# An antibody interface on a phage helix-turn-helix protein

The target is a helix-turn-helix DNA binding domain protein from Caudoviricetes, the tailed bacteriophages. Its site consists of helical stretches and adjoining loops, where acidic side chains sit among leucines.

Target sequence: MTTKIPAPRIPLSPLTAIENFLDVWGDPHLLYDIAGQLTCREFEALADLMLSLGADPGTVAEFEEAHASQDECGDMHCQCEHEECIKEREV

Starting antibody Fv, with heavy-chain and light-chain variable domains: VH: EVQLVQSGAEVKKPGESLKISCKGSGYNSTNSYIGWVRQMPGKGLEWMGIIRTGNGDARYSPSFQGQVTISADKSITTAYLQWSSLKASDTAMYYCARSIVLYVLRYWGQGTLVTVSS VL: DIVMTQTPLSSPVTLGQPASISCRSSQSPGEFHGITLFSWLQQRPGQPPRLLIYDVSDRQSGVPDRFSGSGAGTDFTLKISRVEAEDVGVYYCMQSEGYITTFGGGTKVEIK

Predicted complex (target, then binder):
Amino acid sequence: MTTKIPAPRIPLSPLTAIENFLDVWGDPHLLYDIAGQLTCREFEALADLMLSLGADPGTVAEFEEAHASQDECGDMHCQCEHEECIKEREV
Amino acid sequence: EVQLVQSGAEVKKPGESLKISCKGSGYNSTNSYIGWVRQMPGKGLEWMGIIRTGNGDARYSPSFQGQVTISADKSITTAYLQWSSLKASDTAMYYCARSIVLYVLRYWGQGTLVTVSS
Amino acid sequence: DIVMTQTPLSSPVTLGQPASISCRSSQSPGEFHGITLFSWLQQRPGQPPRLLIYDVSDRQSGVPDRFSGSGAGTDFTLKISRVEAEDVGVYYCMQSEGYITTFGGGTKVEIK
Repeated sequence: MTTKIPAPRIPLSPLTAIENFLDVWGDPHLLYDIAGQLTCREFEALADLMLSLGADPGTVAEFEEAHASQDECGDMHCQCEHEECIKEREV
Repeated sequence: EVQLVQSGAEVKKPGESLKISCKGSGYNSTNSYIGWVRQMPGKGLEWMGIIRTGNGDARYSPSFQGQVTISADKSITTAYLQWSSLKASDTAMYYCARSIVLYVLRYWGQGTLVTVSS
Repeated sequence: DIVMTQTPLSSPVTLGQPASISCRSSQSPGEFHGITLFSWLQQRPGQPPRLLIYDVSDRQSGVPDRFSGSGAGTDFTLKISRVEAEDVGVYYCMQSEGYITTFGGGTKVEIK
């Protein structure tokens, strides 16, 4: 009986890793779907990395808008125009 | 699999307009660039310009600035190269190429032959 | 303007023998996160160009290990350790700095 142990993950070369990341994470549907699931710190780290690697700034801006609009009301970064959230942001 | 398929060969007369296309498939990323390269008959490669397809930002080689228009329609993953008034000296093979990291041109189209003669 | 000078212009080579192509640039290539924006392209007769070497010395997928790239600064070299019939074609160096991209004039490799 043979048992297969998964091989260790071998790092990609820097260029291949950057290309793969930008190719996968340049999909607007993926970004929209995940935007509301990120904490503010998670979003900022990811968006900053995308921009530093040369991601399309318009795509990152749409990702930021989706994150802000999809956050739960009451989150520190909630930007929704729901009456209850507007009241919480006042004073 | 990423593929670039260019529009078919063109036979034109001087003064006519032309728009040729480069259609990509096998990717959904807005982090794509499409570059255009000219090769005149029996000559080497010449860089014409590049476009970021996600936002339509096109940049031109100084030799081609004002001579052609590079554009893109990201909804159909297609880049275009366009002349408002062709010259006989525009007779050449035109290639498109795709990169993700600027100027690492991993994918090439098959070429579009443009012939301009009276 | 960046000037890229390739030598030789033509390289007739006996089958199985090495070939060496030089590319000299008037200025250094750009960099992107430690990646040097210098490439070698191959164009076989009647075919579109294809990427052969990127980042000075890295082979594109499917390129045989008889191809090697080297260089630094403004001087770069492509070597074919043993030329085969399928290696006939024109080889171009390419570099980028900012939005400016330049090709070398090409080197024709042919079997004599």

Residues are numbered sequentially along each chain, not by an antibody convention. Every structure and effect described here comes from a computed prediction of the interface, not a measurement.

In the starting model, the heavy-chain CDR-H3 loop lies along target Leu15, Glu19, Leu22 and Asp23. CDR-H1 sits around target Gly26 and CDR-H2 near target Asp56, while the light chain meets target Leu15, Ile18 and Leu53. Each trial mutates the parent, meaning the best design so far, and is compared with it.

## The target's exposed backbone

What happens with heavy-chain Asn31 to Ser, Arg52 to Gln and Gly54 to Ser? The combination is predicted to weaken binding, and the parent stays. In the parent, Asn31 hydrogen-bonds to the backbone of target Leu22 and Asp56, and Arg52 to that of target Gly54. Shorter side chains may not reach these partners, but the variant cannot be placed reliably enough to tell.

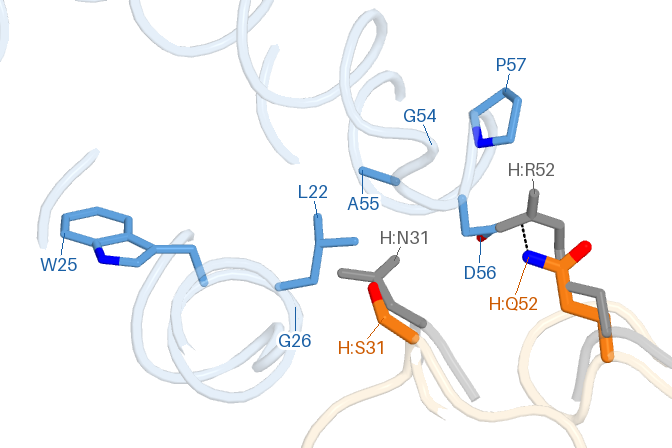
Heavy-chain Asn31 to Ser and Arg52 to Gln, with old side chains gray, new ones orange and target residues, including Leu22, Gly54 and Asp56, blue. In every panel, a dashed line is a polar contact in that particular model; the text goes by what most predictions agree on, which may be fewer bonds.

How about heavy-chain Arg52 to Asn and Gly54 to Ser, with light-chain His33 to Tyr? The modelled interface deteriorates, so none is kept. His33, in CDR-L1, normally bonds to the backbone of target Ser52 and rests against target Leu53. Replacing it along with Arg52 could loosen the hold on that stretch, though the new contacts are uncertain.

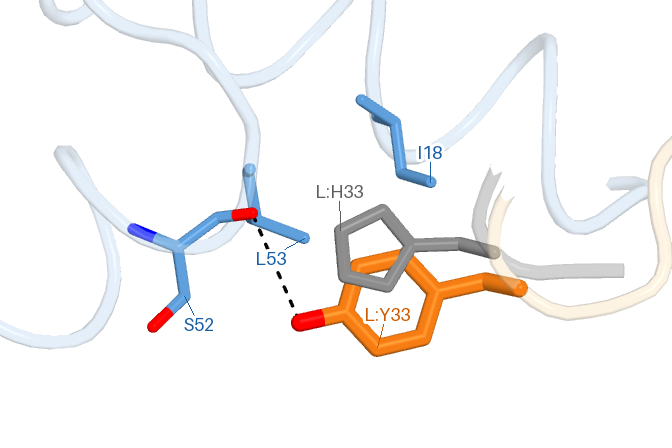
Light-chain His33 to Tyr beside target Ile18, Ser52 and Leu53.

What do heavy-chain Ser29 to Pro, Tyr33 to Leu and Gly54 to His do? They are expected to reduce affinity and are dropped. The parent's Tyr33 and Gly54 only graze the target, whereas Ser29 bonds to the backbone of target Leu22. Proline lacks the hydroxyl for that bond, a plausible cause that cannot be confirmed without a dependable pose.

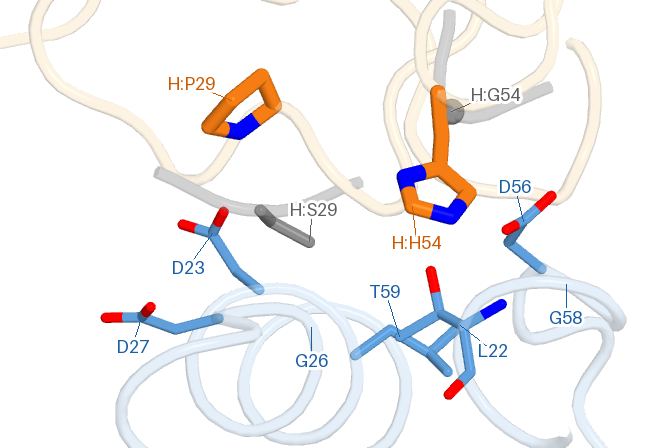
Heavy-chain Ser29 to Pro and Gly54 to His, laid onto the parent's pose near target Leu22, Asp23 and Asp56.

## The helix face and its flanks

How does heavy-chain Ile100 to Met fare alongside light-chain Tyr54 to Asn? The pair is computed to be unfavorable, leaving the parent in place. Ile100, in CDR-H3, lies against target Glu19, Leu22 and Asp23, and the framework residue Tyr54 against target Leu15. The variant's placement is unresolved, so contacts do not explain the result.

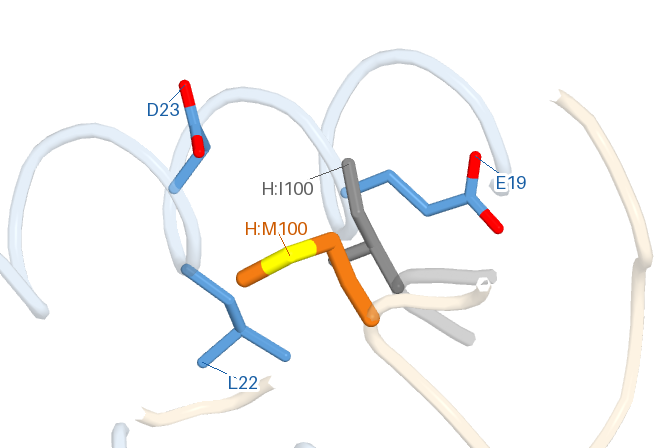
Heavy-chain Ile100 to Met with target Glu19, Leu22 and Asp23.

What follows from heavy-chain Asn31 to Ala with light-chain His33 to Leu and Ile35 to Met? This set is predicted to diminish binding sharply and is discarded. No trustworthy pose emerges, but alanine and leucine cannot supply the side-chain hydrogen bonds of Asn31 and His33. Changing Ile35 may also disturb its fit against target Leu15.

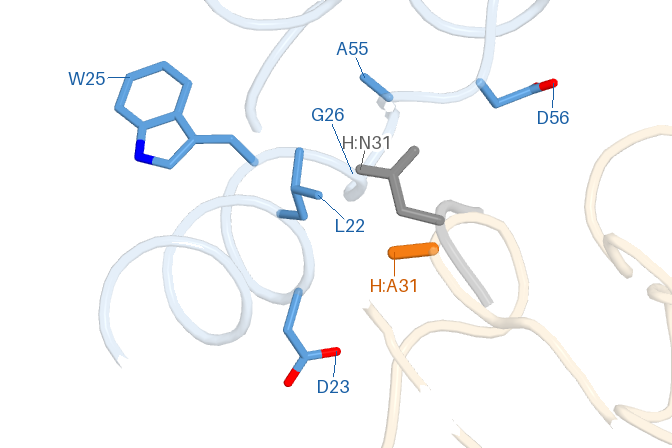
Heavy-chain Asn31 to Ala among target Leu22, Ala55 and Asp56.

What if CDR-H1 takes heavy-chain Tyr27 to Arg, Ser29 to Tyr and Asn31 to Tyr? The modelled interface deteriorates greatly, and the parent stands. Tyr27 only brushes target Asp23, but Ser29 and Asn31 sit close against the target's backbone. Aromatic rings may be too bulky there, although their actual placement is unclear.

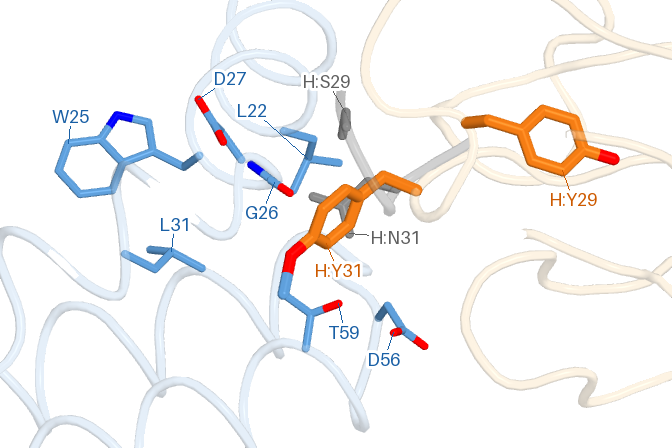
Heavy-chain Asn31 to Tyr and Ser29 to Tyr near target Leu22, Gly26 and Asp56.

Where do heavy-chain Asn28 to Ser, Arg98 to Pro and Ile100 to Ser lead? They are expected to reduce affinity substantially and go no further. In the parent, Asn28 touches target Asp27 and Arg98 forms a salt bridge with target Asp23. The variant has no settled pose, but proline removes that charge, and serine at position 100 offers little to cover target Leu22.

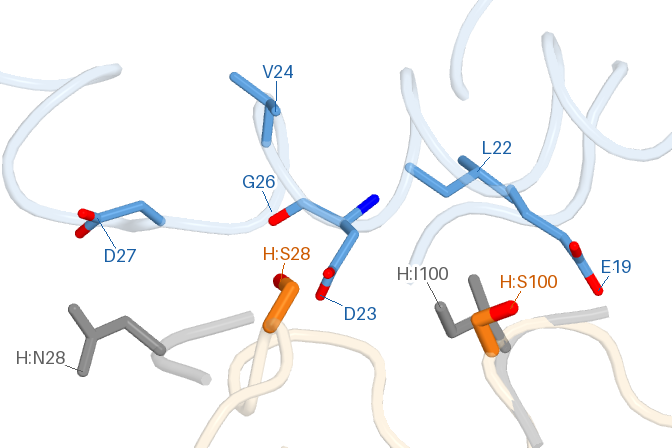
Heavy-chain Ile100 to Ser and Asn28 to Ser, overlaid on the parent's pose by target Leu22, Asp23 and Asp27.

What about heavy-chain Gly54 to Tyr and Ile100 to Tyr, plus light-chain His33 to Met? The trio is computed to be strongly unfavorable and is set aside. Tyrosine might crowd the helix where Ile100 fits, and methionine would give up histidine's bond to target Ser52. Both ideas are inferences, since the bound arrangement is uncertain.

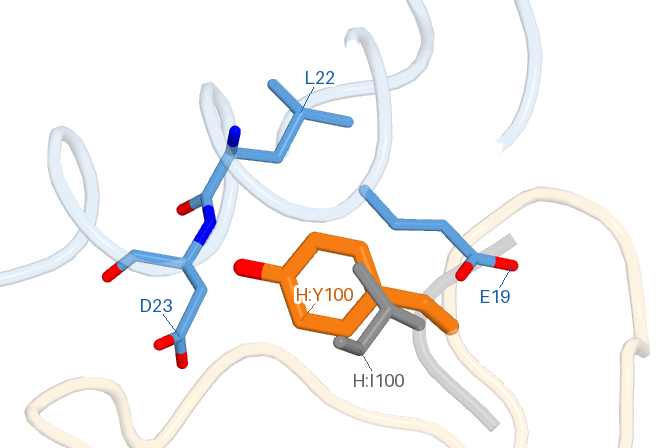
Heavy-chain Ile100 to Tyr beside target Glu19, Leu22 and Asp23.

How do heavy-chain Asn28 to Thr, Thr53 to Pro and Ile100 to Met compare? They are predicted to strengthen binding, and this design becomes the parent. Met100 covers the same target residues as isoleucine did, Thr28 only skims the region around target Asp27, and position 53 has no lasting contact before or after. A salt bridge also appears between heavy-chain Lys74 and target Glu62. Proline may stiffen CDR-H2, but no mutation can be credited alone.

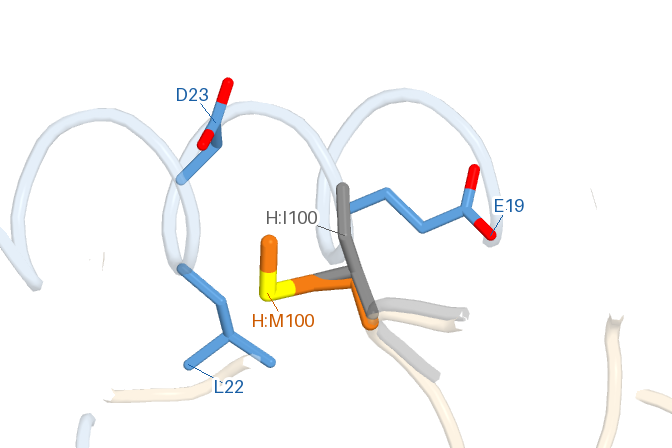
Heavy-chain Ile100 to Met against target Glu19, Leu22 and Asp23.

## Around the target's leucines and Asp56

What comes of heavy-chain Asn31 to Met and Val101 to Thr, with light-chain Phe32 to Thr? They are predicted to weaken binding markedly and are not retained. Methionine forfeits the polar amide of Asn31. The threonines bring hydroxyls to where Val101 meets target Leu15 and Phe32 meets target Ile18 and Leu53. That mismatch in polarity could be responsible, though no reliable pose shows it.

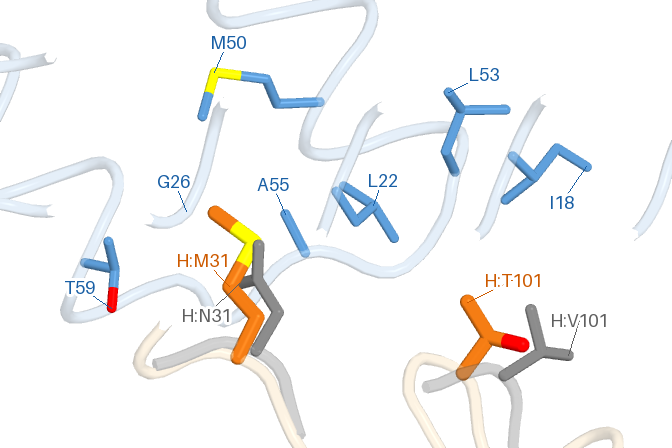
Heavy-chain Asn31 to Met and Val101 to Thr with target Ile18, Leu22 and Leu53.

What is the effect of heavy-chain Tyr33 to Trp and Gly54 to Ser? The modelled interface improves, and both carry forward. Ser54 hydrogen-bonds to target Asp56, which glycine scarcely reached, while Trp33 makes no persistent contact. Elsewhere, heavy-chain Thr28 gains a bond to target Asp27 and the heavy-chain Lys74 salt bridge disappears. A hydroxyl suits a carboxylate, but serine is never tested alone and also featured in earlier unfavorable combinations.

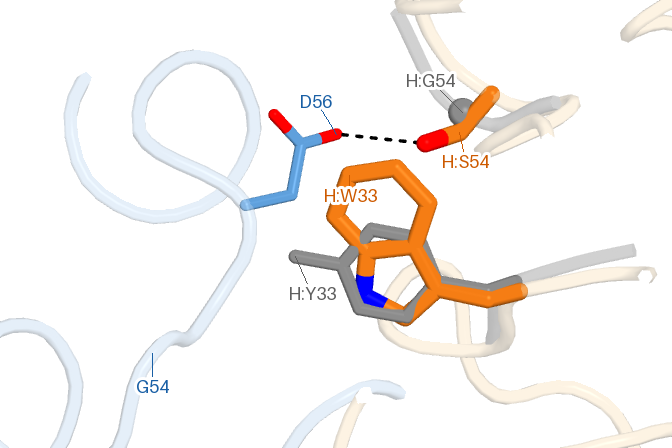
Heavy-chain Gly54 to Ser and Tyr33 to Trp near target Gly54 and Asp56.

And heavy-chain Ala58 to Thr and Leu102 to Pro, with light-chain Tyr54 to Asn? This set is expected to enhance affinity and joins the parent. Neither heavy-chain position steadily touches the target. Asn54 stays against target Leu15 but loses the bonds that the parent's tyrosine makes to target Ser13 and Thr16.

Meanwhile, the backbones of heavy-chain Met100 and Val101 gain hydrogen bonds to target Glu19, Val101 leaves target Leu15, and light-chain Asp58 meets target Ser13. Proline may reshape CDR-H3 to allow this. Met100 and light-chain Asn54 were unfavorable together in the starting design, so their surroundings appear to matter.

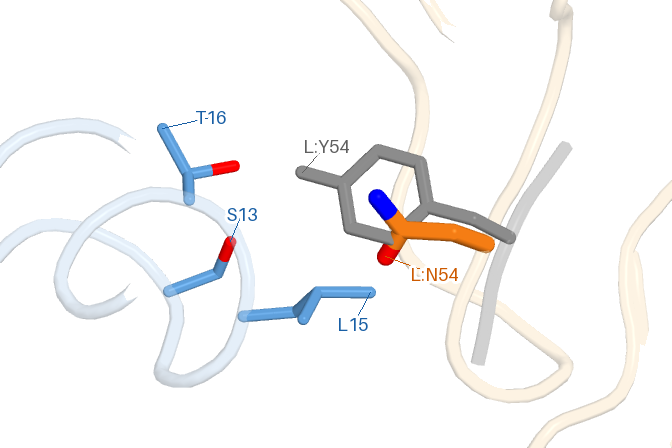
Light-chain Tyr54 to Asn beside target Ser13, Leu15 and Thr16.

## The acidic side chains and the Leu53 patch

How does the parent respond to heavy-chain Ser29 to Arg with light-chain Phe32 to Asn and Gln60 to His? The change is computed to be highly unfavorable and is dropped. Arg29 gains a salt bridge with target Asp27 and bonds to the backbone of target Asp23 instead of Leu22, but heavy-chain Thr28 loses its hold on Asp27. Asn32 abandons target Ile18 and Leu53, and His60 loses a faint contact with target Thr16. The new charge pair apparently cannot offset these losses.

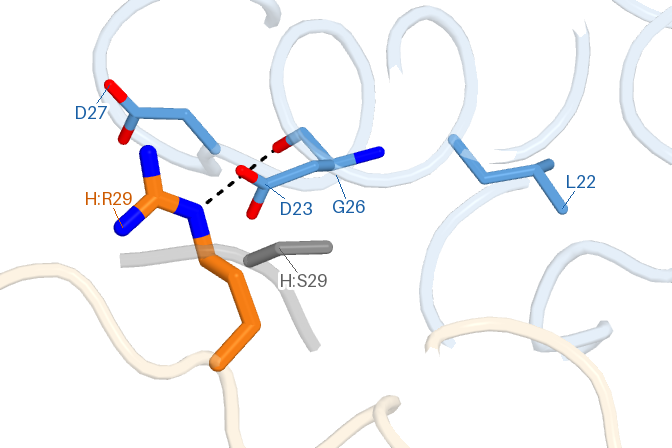
Heavy-chain Ser29 to Arg with target Leu22, Asp23, Gly26 and Asp27.

What of heavy-chain Arg52 to Ser and Arg98 to Phe, with light-chain His33 to Phe? They are predicted to diminish binding greatly, so the parent is unchanged. Both heavy-chain positions lose steady contact, ending the bond to target Gly54 and the salt bridge with target Asp23. Phe33 still lies against target Ser52 and Leu53, but without histidine's hydrogen bond. The CDR-H3 backbone also lets go of target Glu19, suggesting a broad loss of polar anchoring.

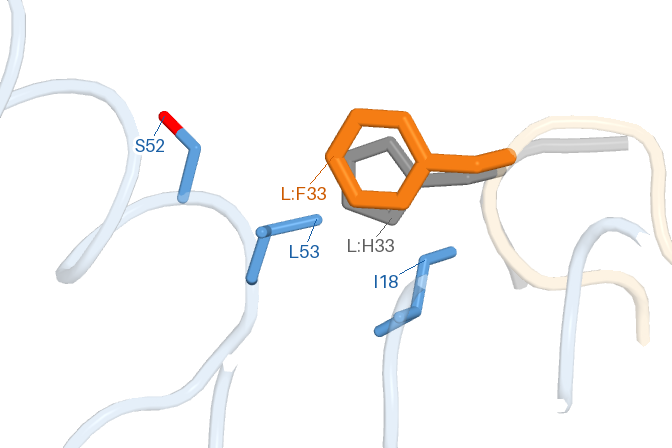
Light-chain His33 to Phe near target Ile18, Ser52 and Leu53.

What happens with heavy-chain Arg52 to Met and Arg106 to Tyr? The modelled interface deteriorates severely, and neither is kept. Met52 still touches target Asp56 but no longer bonds to target Gly54. Tyr106 leans on target Leu15 and Glu19, replacing the salt bridge to Glu19, and the CDR-H1 contacts shift as well. Packing seems a poor substitute for arginine on this acidic surface.

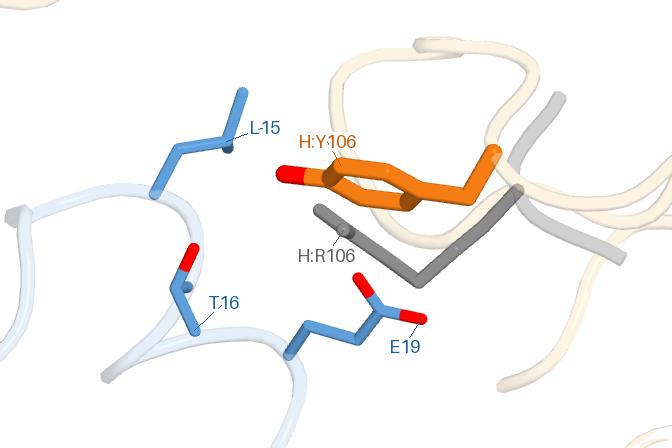
Heavy-chain Arg106 to Tyr beside target Leu15, Thr16 and Glu19.

How does heavy-chain Val101 to Arg do with light-chain Phe32 to Gly and His33 to Ile? The combination is expected to reduce affinity steeply and is rejected. Arginine might pair with target Glu19, which Val101 touches, but the pose is too doubtful to say. Glycine removes the ring covering target Ile18 and Leu53, and isoleucine cannot replace histidine's bond to target Ser52.

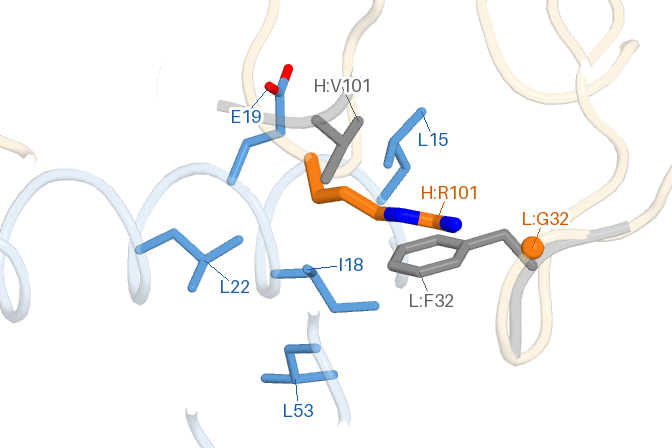
Heavy-chain Val101 to Arg and light-chain Phe32 to Gly, placed on the parent's pose near target Ile18, Glu19 and Leu53.

## The whole interface

The best design carries heavy-chain Asn28 to Thr, Tyr33 to Trp, Thr53 to Pro, Gly54 to Ser, Ala58 to Thr, Ile100 to Met and Leu102 to Pro, plus light-chain Tyr54 to Asn. Its interface is confidently modelled, and together these mutations are predicted to boost binding greatly over the start.

Its sequence: VH: EVQLVQSGAEVKKPGESLKISCKGSGYTSTNSWIGWVRQMPGKGLEWMGIIRPSNGDTRYSPSFQGQVTISADKSITTAYLQWSSLKASDTAMYYCARSMVPYVLRYWGQGTLVTVSS VL: DIVMTQTPLSSPVTLGQPASISCRSSQSPGEFHGITLFSWLQQRPGQPPRLLINDVSDRQSGVPDRFSGSGAGTDFTLKISRVEAEDVGVYYCMQSEGYITTFGGGTKVEIK

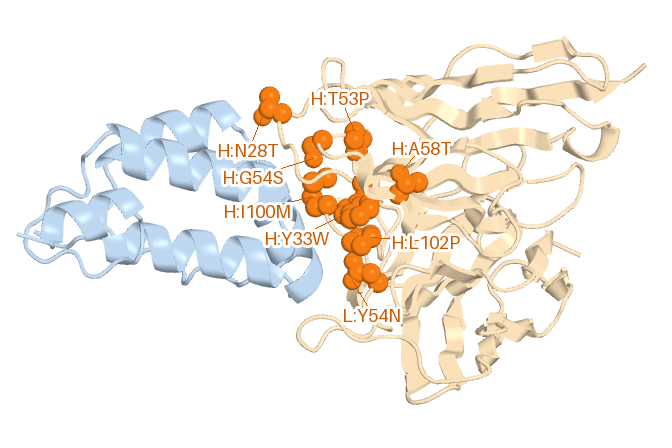
The final complex, with the target pale blue, the binder pale orange and side chains that differ from the start as orange spheres.

The predictions favor compact polar residues in CDR-H1, with heavy-chain Ser29, Thr30 and Asn31 bonding to the target's backbone and Thr28 to target Asp27. They favor arginine at heavy-chain 98 and 106, opposite target Asp23 and Glu19, and at heavy-chain 52, reaching the backbone of target Gly54. Heavy-chain Ser54 and Asn55 supply hydrogen bonds to target Asp56, as the CDR-H3 backbone does to target Glu19.

For the nonpolar surface, the models prefer heavy-chain Met100 over target Leu22, and heavy-chain Val104 and light-chain Ile35 against target Leu15. Target Leu53 is covered by aromatic light-chain Phe32 and by light-chain His33, which both packs and hydrogen-bonds.

Because the mutations come in groups, each single-position preference remains an inference. Overall, the predictions argue against bulky residues at heavy-chain 29 and 31, removing the interface arginines, shrinking light-chain Phe32, or trading the hydrogen bond of light-chain His33 for packing alone.